The starting design is a 96-residue helical minibinder directed at a segment of human Neuralized-like protein 4 (NEURL4).

Target sequence: TLEFLENHGKNILLSNGNRTATRVASYNQGIVVINQPLVPQLLVQVRIDFLNRQWTSSLVLGVITCAPERLNFPASACALKRAAWLLRGRGVFHNGLKICEKFGPNLDTCPEGTILGLRLDSSGGLHLHVNGVDQGVAVPDVPQPCHALVDLYGQCEQVTIVNP

Starting binder sequence: DEKERKIEEIIYRAFELVDEGELEEALELIVEAIRLAVENKDEDLLVWAIYIIAEIAQELGDPELLEKVLELAEEAYELTKDPNIKWLIEYLEKDK

Folding the sequences together gives this model.
Amino acid sequence: TLEFLENHGKNILLSNGNRTATRVASYNQGIVVINQPLVPQLLVQVRIDFLNRQWTSSLVLGVITCAPERLNFPASACALKRAAWLLRGRGVFHNGLKICEKFGPNLDTCPEGTILGLRLDSSGGLHLHVNGVDQGVAVPDVPQPCHALVDLYGQCEQVTIVNP
Amino acid sequence: DEKERKIEEIIYRAFELVDEGELEEALELIVEAIRLAVENKDEDLLVWAIYIIAEIAQELGDPELLEKVLELAEEAYELTKDPNIKWLIEYLEKDK
Repeated sequence: TLEFLENHGKNILLSNGNRTATRVASYNQGIVVINQPLVPQLLVQVRIDFLNRQWTSSLVLGVITCAPERLNFPASACALKRAAWLLRGRGVFHNGLKICEKFGPNLDTCPEGTILGLRLDSSGGLHLHVNGVDQGVAVPDVPQPCHALVDLYGQCEQVTIVNP
Repeated sequence: DEKERKIEEIIYRAFELVDEGELEEALELIVEAIRLAVENKDEDLLVWAIYIIAEIAQELGDPELLEKVLELAEEAYELTKDPNIKWLIEYLEKDK
């Protein structure tokens, strides 16, 4: 069963059998990681449960390719220095470099109830799903093993892992 | 420790400035961060700063700057042997 790892950002409280993550303070320190690496047959999905529209930016979604159990998490996913492939706003980023200007919907405008999914295809391509609809390949060849990551940044205060 | 934290803060501020569209200010900060990371022998921060200056050069669309960034990345690769820098070099050369 998929769960968020107990190693997470310091403003996160895990609940619901470690399937729900809530950011309980501030606007950052909200990184959570899924406990199993992505494999081609695995679709990891999270539902946006609560948003605070006070902020203009919202959650960041992506993968890390380094071992997550002992990682010291920075204040935001965008400060991960090596080994991160991130979806933020409309863009795709690798270690701070925008490698695609527009991919899929704008994550900053996704409403509560949106279900966001990540999976690898057989070629190692990272796919984004939005409410069950495959948005295509965001990153064509992600190094493996990798783990799905959500940064409950800004607007995003709670997400829950949901089954496909 | 404290020097590393300061360098990290400068790089993050440069990234924020890029996000805000303040590319010239971001460039000034990231050049300073690169200098400090080299001086402090902080390979992790150097690699990150190279990625950020590459982003700035990409947003400015300045071919002279892109050439200088590629040279810098090649020097950083010789210093660090970091595969992330090798990936970046290949990415930048492909974008031609």

Nothing here is measured: all structures and all effects on binding are computed.

Binder helices 1, 3 and 5 lie across a target surface of strands, loops and a short helix. Binder Y12, F15, L45 and W48 cover target C78, A79 and K81, while binder Y51, I52, W87 and Y91 rest along the target stretch from H94 to I99. Acidic binder residues form salt bridges with target K81, R82, R88 and K98. Each trial edits the binder and is compared with the baseline, the best design up to that point.

## Trial 1: D44E/E59R

Both edits lie in helix 3. Binder D44 forms a salt bridge with target R82, and binder E59 pairs with target K98 while sitting near the like-charged target E101. D44E/E59R appears to impair predicted binding severely, and the baseline stands.

The variant cannot be placed on the target with confidence, so its contacts offer no explanation. Disturbed salt bridges may matter in this background, but neither edit can be singled out.

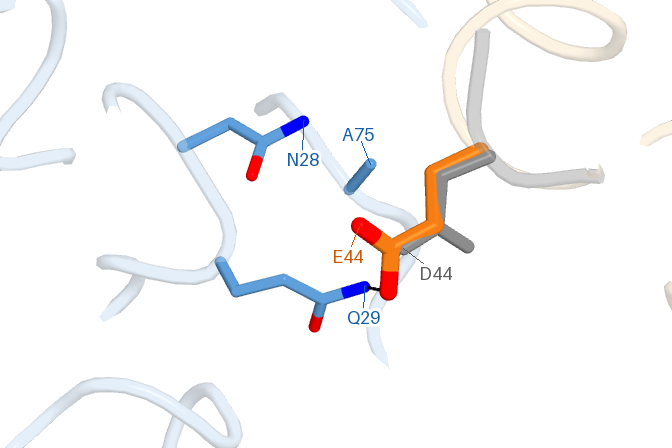
D44E near target N28, Q29 and A75, with the old binder laid onto the new pose, the old side chain gray, the new one orange and target residues blue. Throughout, dashed lines are the polar contacts of just the one model drawn; the discussion ignores those that don't recur across predictions.

## Trial 2: W48M

Binder W48, in helix 3, lies against target A79 and K81. The W48M variant gives a large loss in predicted affinity and is dropped.

No reliable binding mode emerges. Methionine is hydrophobic but narrow and flexible, so it probably cannot replace the broad indole face that covers the target's alanine methyl group and lysine chain.

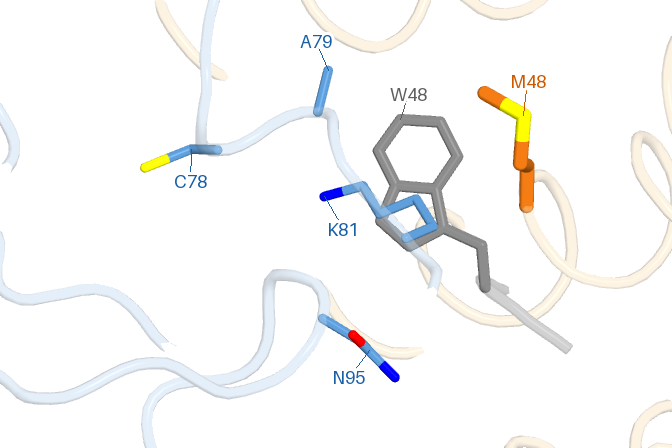
W48M with target C78, A79, K81 and N95.

## Trial 3: E55N

Binder E55, in helix 3, touches target L97 and hydrogen-bonds to the backbone of target K98. Relative to the baseline, the predicted binding outcome for E55N is a large gain, and the edit is carried forward.

Binder N55 keeps both interactions. Elsewhere, binder Y12 gains contact with target C78, and binder F15 with target F93. A shorter, neutral amide may satisfy the backbone without the cost of burying a charge beside a leucine, letting the binder settle closer.

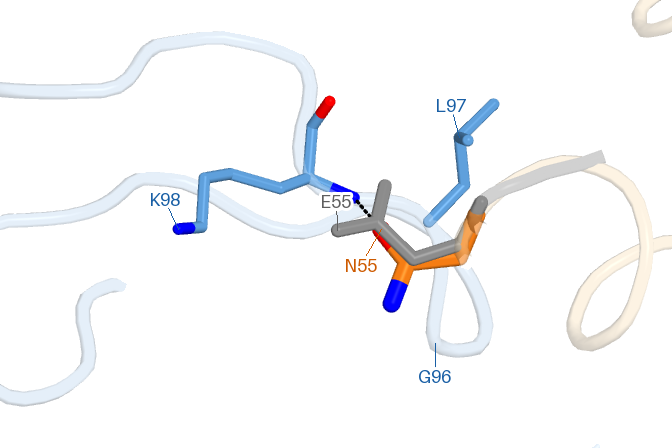
E55N with target G96, L97 and K98.

## Trial 4: D44E/E59R/L79R/N84E

Binder D44 and E59 pair with target R82 and K98, respectively. Binder L79, in helix 4, has no persistent target contact, and binder N84, in helix 5, hydrogen-bonds to target N95. D44E/E59R/L79R/N84E is predicted to be roughly binding-neutral and is not retained.

Binder E84 rests against target R82 and hydrogen-bonds to target H94, N95 and the A83 backbone. Binder E44 trades the salt bridge for packing against target K81 and R82, and neither new arginine engages the target. Binder W48 gains a hydrogen bond to the target N95 backbone, but binder N55 and Q58 lose theirs to target K98, so gains and losses may cancel. The damage from D44E/E59R in trial 1 evidently depends on the surrounding sequence.

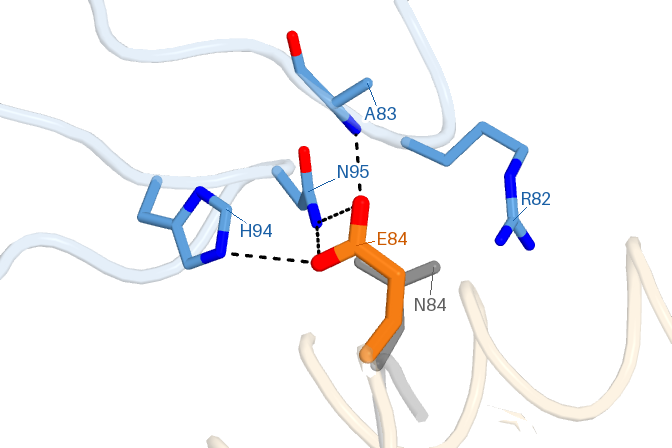
N84E with target R82, A83, H94 and N95.

## Trial 5: L79R

This edit replaces binder L79, which makes no lasting contact with the target. Taken alone, L79R is expected to bind about as tightly as the baseline, which stays in place.

The arginine likewise finds no target partner, the likely reason for its indifference. Packing shifts elsewhere without net benefit: target L97 gains binder W87 and loses binder Y51, and binder F15 leaves target R88.

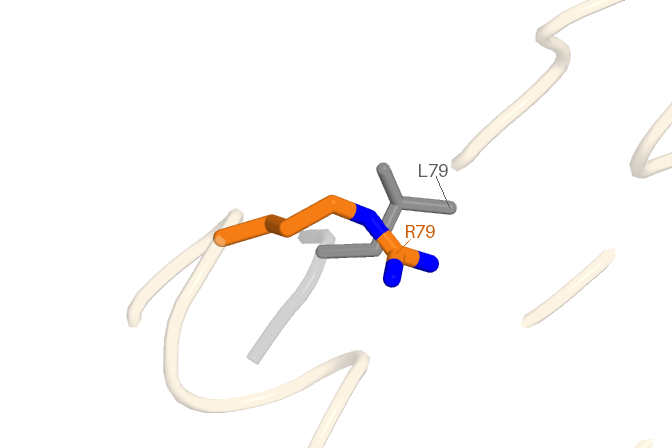
L79R, with no target residue near enough to be drawn.

## Trial 6: V18S/N84E

Binder V18, in helix 1, has no stable target contact, while binder N84 hydrogen-bonds to target N95. Modelling V18S/N84E suggests better binding, and both edits join E55N in the baseline.

Binder S18 stays off the target, and binder F15 loses contact with target R88 and F93. Binder E84 again meets target R82 and bonds to target H94, N95 and the A83 backbone. The longer carboxylate plausibly ties the two parts of the site together beside a positive charge. However, N84E is not isolated here, and the same network brings no net gain in trial 4.

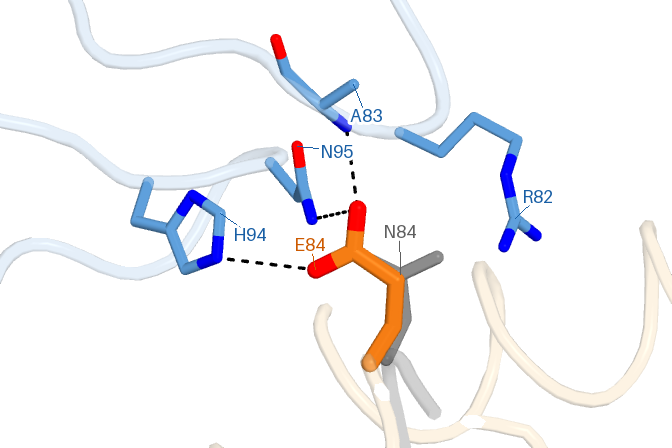
N84E among target R82, A83, H94 and N95.

## Trial 7: E8W/L45Y/Y51L/A54I

Binder E8 forms a salt bridge with target K81, which binder L45 also touches. Binder Y51 lies over target H94, N95 and L97, hydrogen-bonding to the histidine, and binder A54 only grazes target L97. E8W/L45Y/Y51L/A54I appears to weaken predicted binding greatly and is discarded.

The modelled placement is too uncertain to assign contacts. Leucine lacks the tyrosine's ring and hydroxyl, tryptophan cannot form the salt bridge, and three enlarged side chains may crowd the interface. Any of these could contribute.

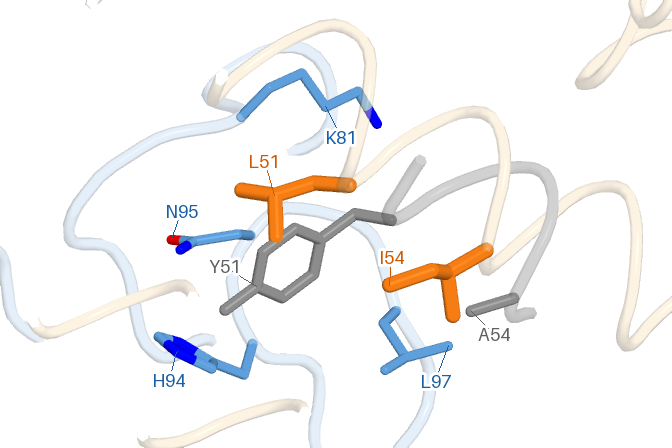
Y51L/A54I with target K81, H94, N95 and L97.

## Trial 8: D44E/E59R/L79R

These edits now enter a baseline carrying V18S/E55N/N84E. Binder D44 and E59 still pair with target R82 and K98, and binder L79 has no partner. The D44E/E59R/L79R variant gives approximate parity in predicted affinity and is not kept.

Binder E44 lies against target K81 and R82, while neither arginine holds a target contact. Added interactions of binder F15, W48 and W87 with target F93, N95 and L97, respectively, may offset the lost salt bridges.

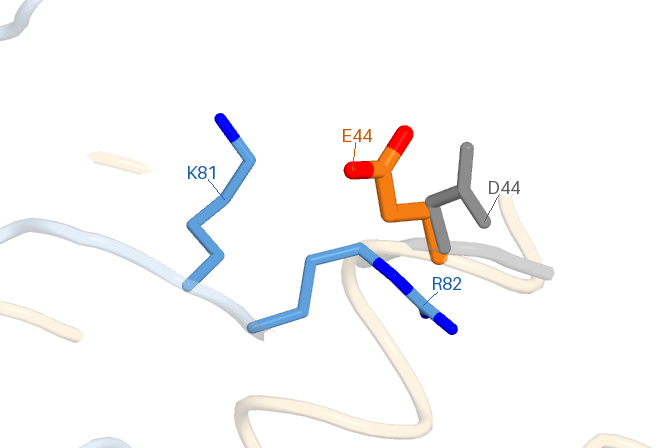
D44E with target K81 and R82.

## Trial 9: S18L/N55M/E84R

Binder S18 has no regular target partner. Binder N55 touches target L97 and bonds to the target K98 backbone, and binder E84 links target R82, A83, H94 and N95. Against the baseline, the computed binding outcome for S18L/N55M/E84R is a large loss, and the edits are rejected.

No dependable pose is found. Methionine cannot reproduce the amide's hydrogen bonding, and arginine would bring positive charge beside target R82. Both are plausible causes, though an effect of S18L cannot be excluded.

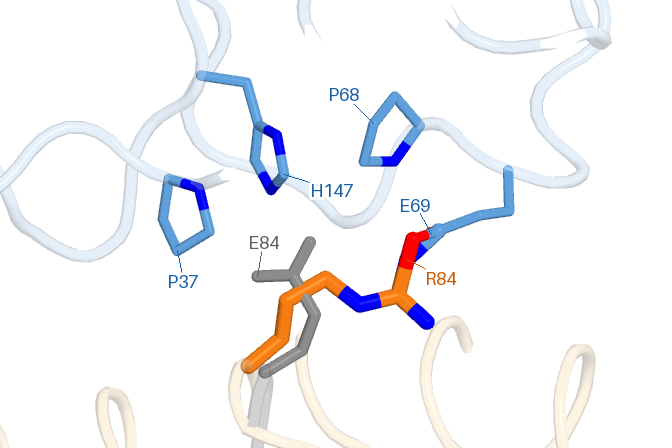
E84R near target P37, P68, E69 and H147, with the old binder laid onto the new pose.

## Trial 10: W48Q/Y51S/Q58I/D82W

Binder W48 covers target A79 and K81, and binder Y51 covers target H94, N95 and L97. Binder Q58 bonds to the target K98 backbone, and binder loop residue D82 pairs with target R82. W48Q/Y51S/Q58I/D82W is a major loss for predicted binding, leaving the baseline unchanged.

The complex is no longer confidently modelled. Removing two central aromatic rings along with two polar interactions probably leaves too little to hold it. This agrees with trial 2, although the individual contributions remain unresolved.

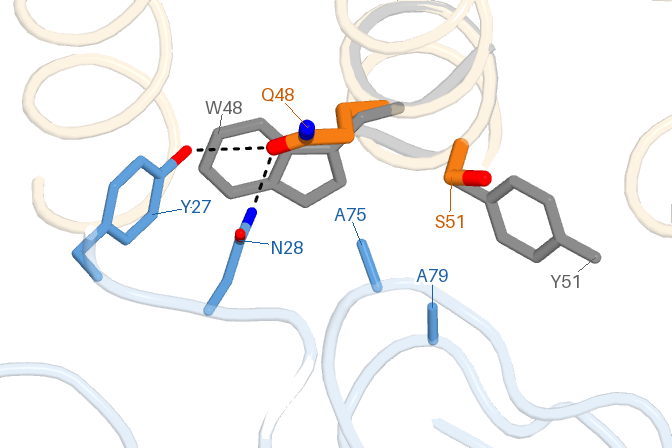
W48Q/Y51S near target Y27, N28, A75 and A79, with the old binder laid onto the new pose.

## Trial 11: D44E/E59A/L79R/K94Q

Binder D44 pairs with target R82, and binder E59 lies near both target K98 and E101. Binder L79 and binder loop residue K94 have no sustained target contact. The D44E/E59A/L79R/K94Q variant is predicted to bind more tightly than the baseline, and all four edits are carried forward.

None of the new residues steadily touches the target, so direct contacts do not explain the gain. Alanine may relieve repulsion from target E101 without placing a positive charge near target K98, as arginine would. The comparison with trial 8 fits this idea, but K94Q also differs between the two.

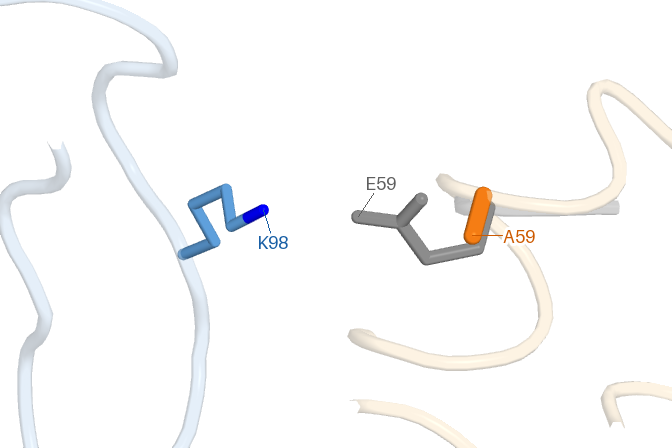
E59A with target K98.

## Trial 12: I52T

Binder I52, in helix 3, sits against target G96. Modelling I52T suggests essentially unchanged binding, and isoleucine stays.

The smaller threonine loses that contact, while binder N55 gains a hydrogen bond to the target G96 backbone and binder E44 reaches target R82. These adjustments may compensate for the lost packing.

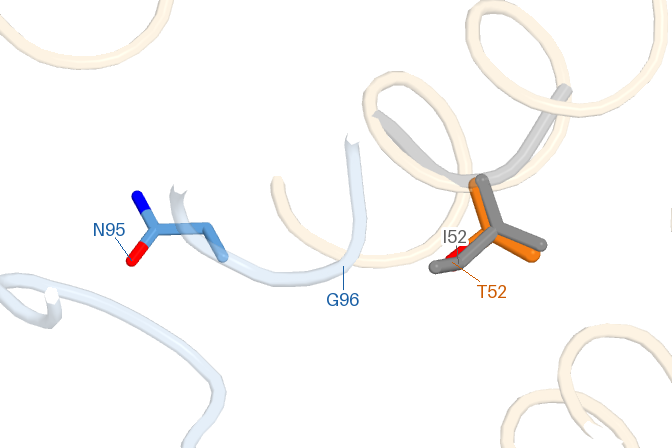
I52T with target N95 and G96.

## Trial 13: V47I/Q94K

Neither binder V47, in helix 3, nor binder Q94 maintains contact with the target. V47I/Q94K appears to have no appreciable effect on predicted binding and is not adopted.

Both replacements also stay clear of the interface. Restoring the lysine without evident cost suggests that K94Q contributes little in trial 11, unless V47I masks its effect.

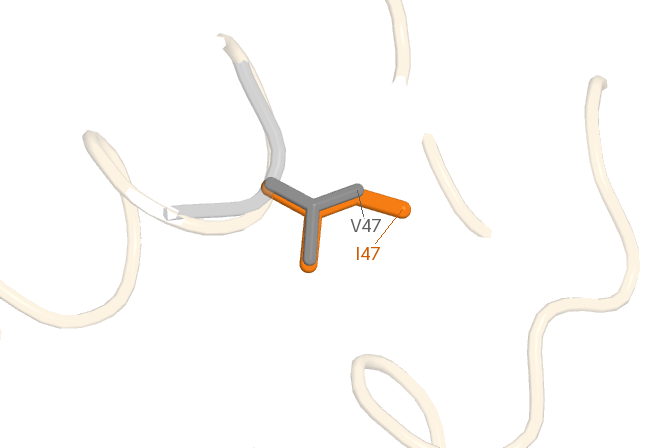
V47I, with no target residue close enough to be shown.

## Trial 14: D19W

Binder D19, in helix 1, forms a salt bridge with target R88. The D19W variant gives near parity in predicted affinity, and the baseline is kept.

The tryptophan spreads over target R88, G89 and F93, and binder E16 takes up the salt bridge. Binder Y12 gains a hydrogen bond to target S76, while binder Y51 loses its bond to target H94. The exchange seems to be about even.

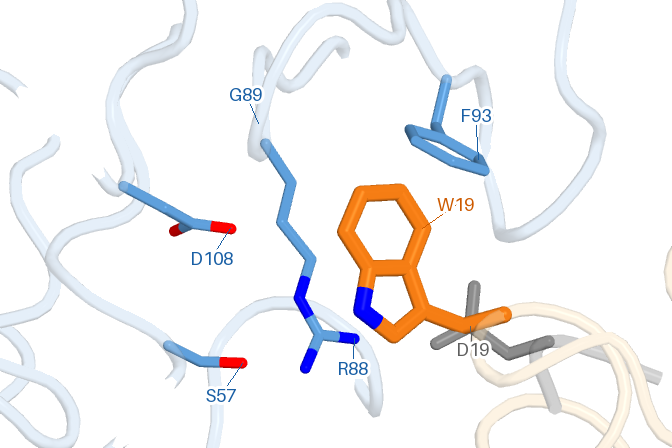
D19W with target S57, R88, G89, F93 and D108.

## The resulting design

The best design is that of trial 11, carrying V18S/D44E/E55N/E59A/L79R/N84E/K94Q. Its predicted binding is far better than that of the start, and its interface is modelled with confidence.

Final binder sequence: DEKERKIEEIIYRAFELSDEGELEEALELIVEAIRLAVENKDEELLVWAIYIIANIAQALGDPELLEKVLELAEEAYERTKDPEIKWLIEYLEQDK

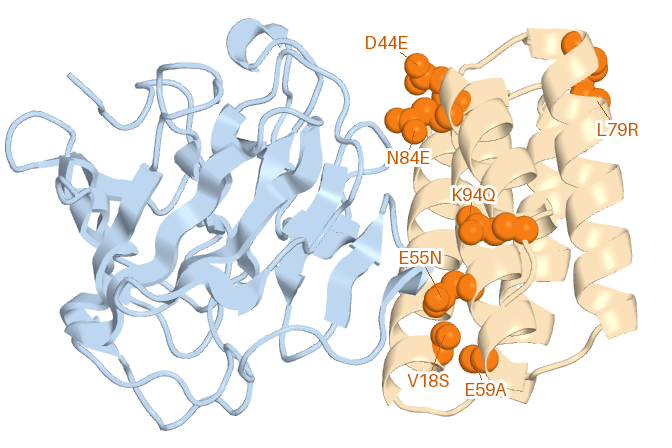
The whole final complex, with the target pale blue, the binder pale orange and side chains that differ from the start as orange spheres.

The predictions favor an aromatic binder face, with W48 over target A79 and K81, and binder Y51 over target H94, N95 and L97. Of these two, only W48 is tested alone. Binder Y12, F15, W87 and Y91 extend this face but are never varied.

Among polar binder positions, the clearest preference is neutral asparagine over glutamate at 55, which joins binder Q58 in bonding to the target K98 backbone. Glutamate at binder 84 and alanine at binder 59 also appear suitable, though both are supported only by combined edits. Binder E8, D19 and D82 supply acidic partners for target K81, R88 and R82, respectively, and the single edits D19W, I52T and L79R are tolerated without benefit.

The predictions disfavor replacing binder W48 with a smaller side chain. They also disfavor combinations that remove the ring of binder Y51, or that make binder position 55 hydrophobic while reversing the charge at 84.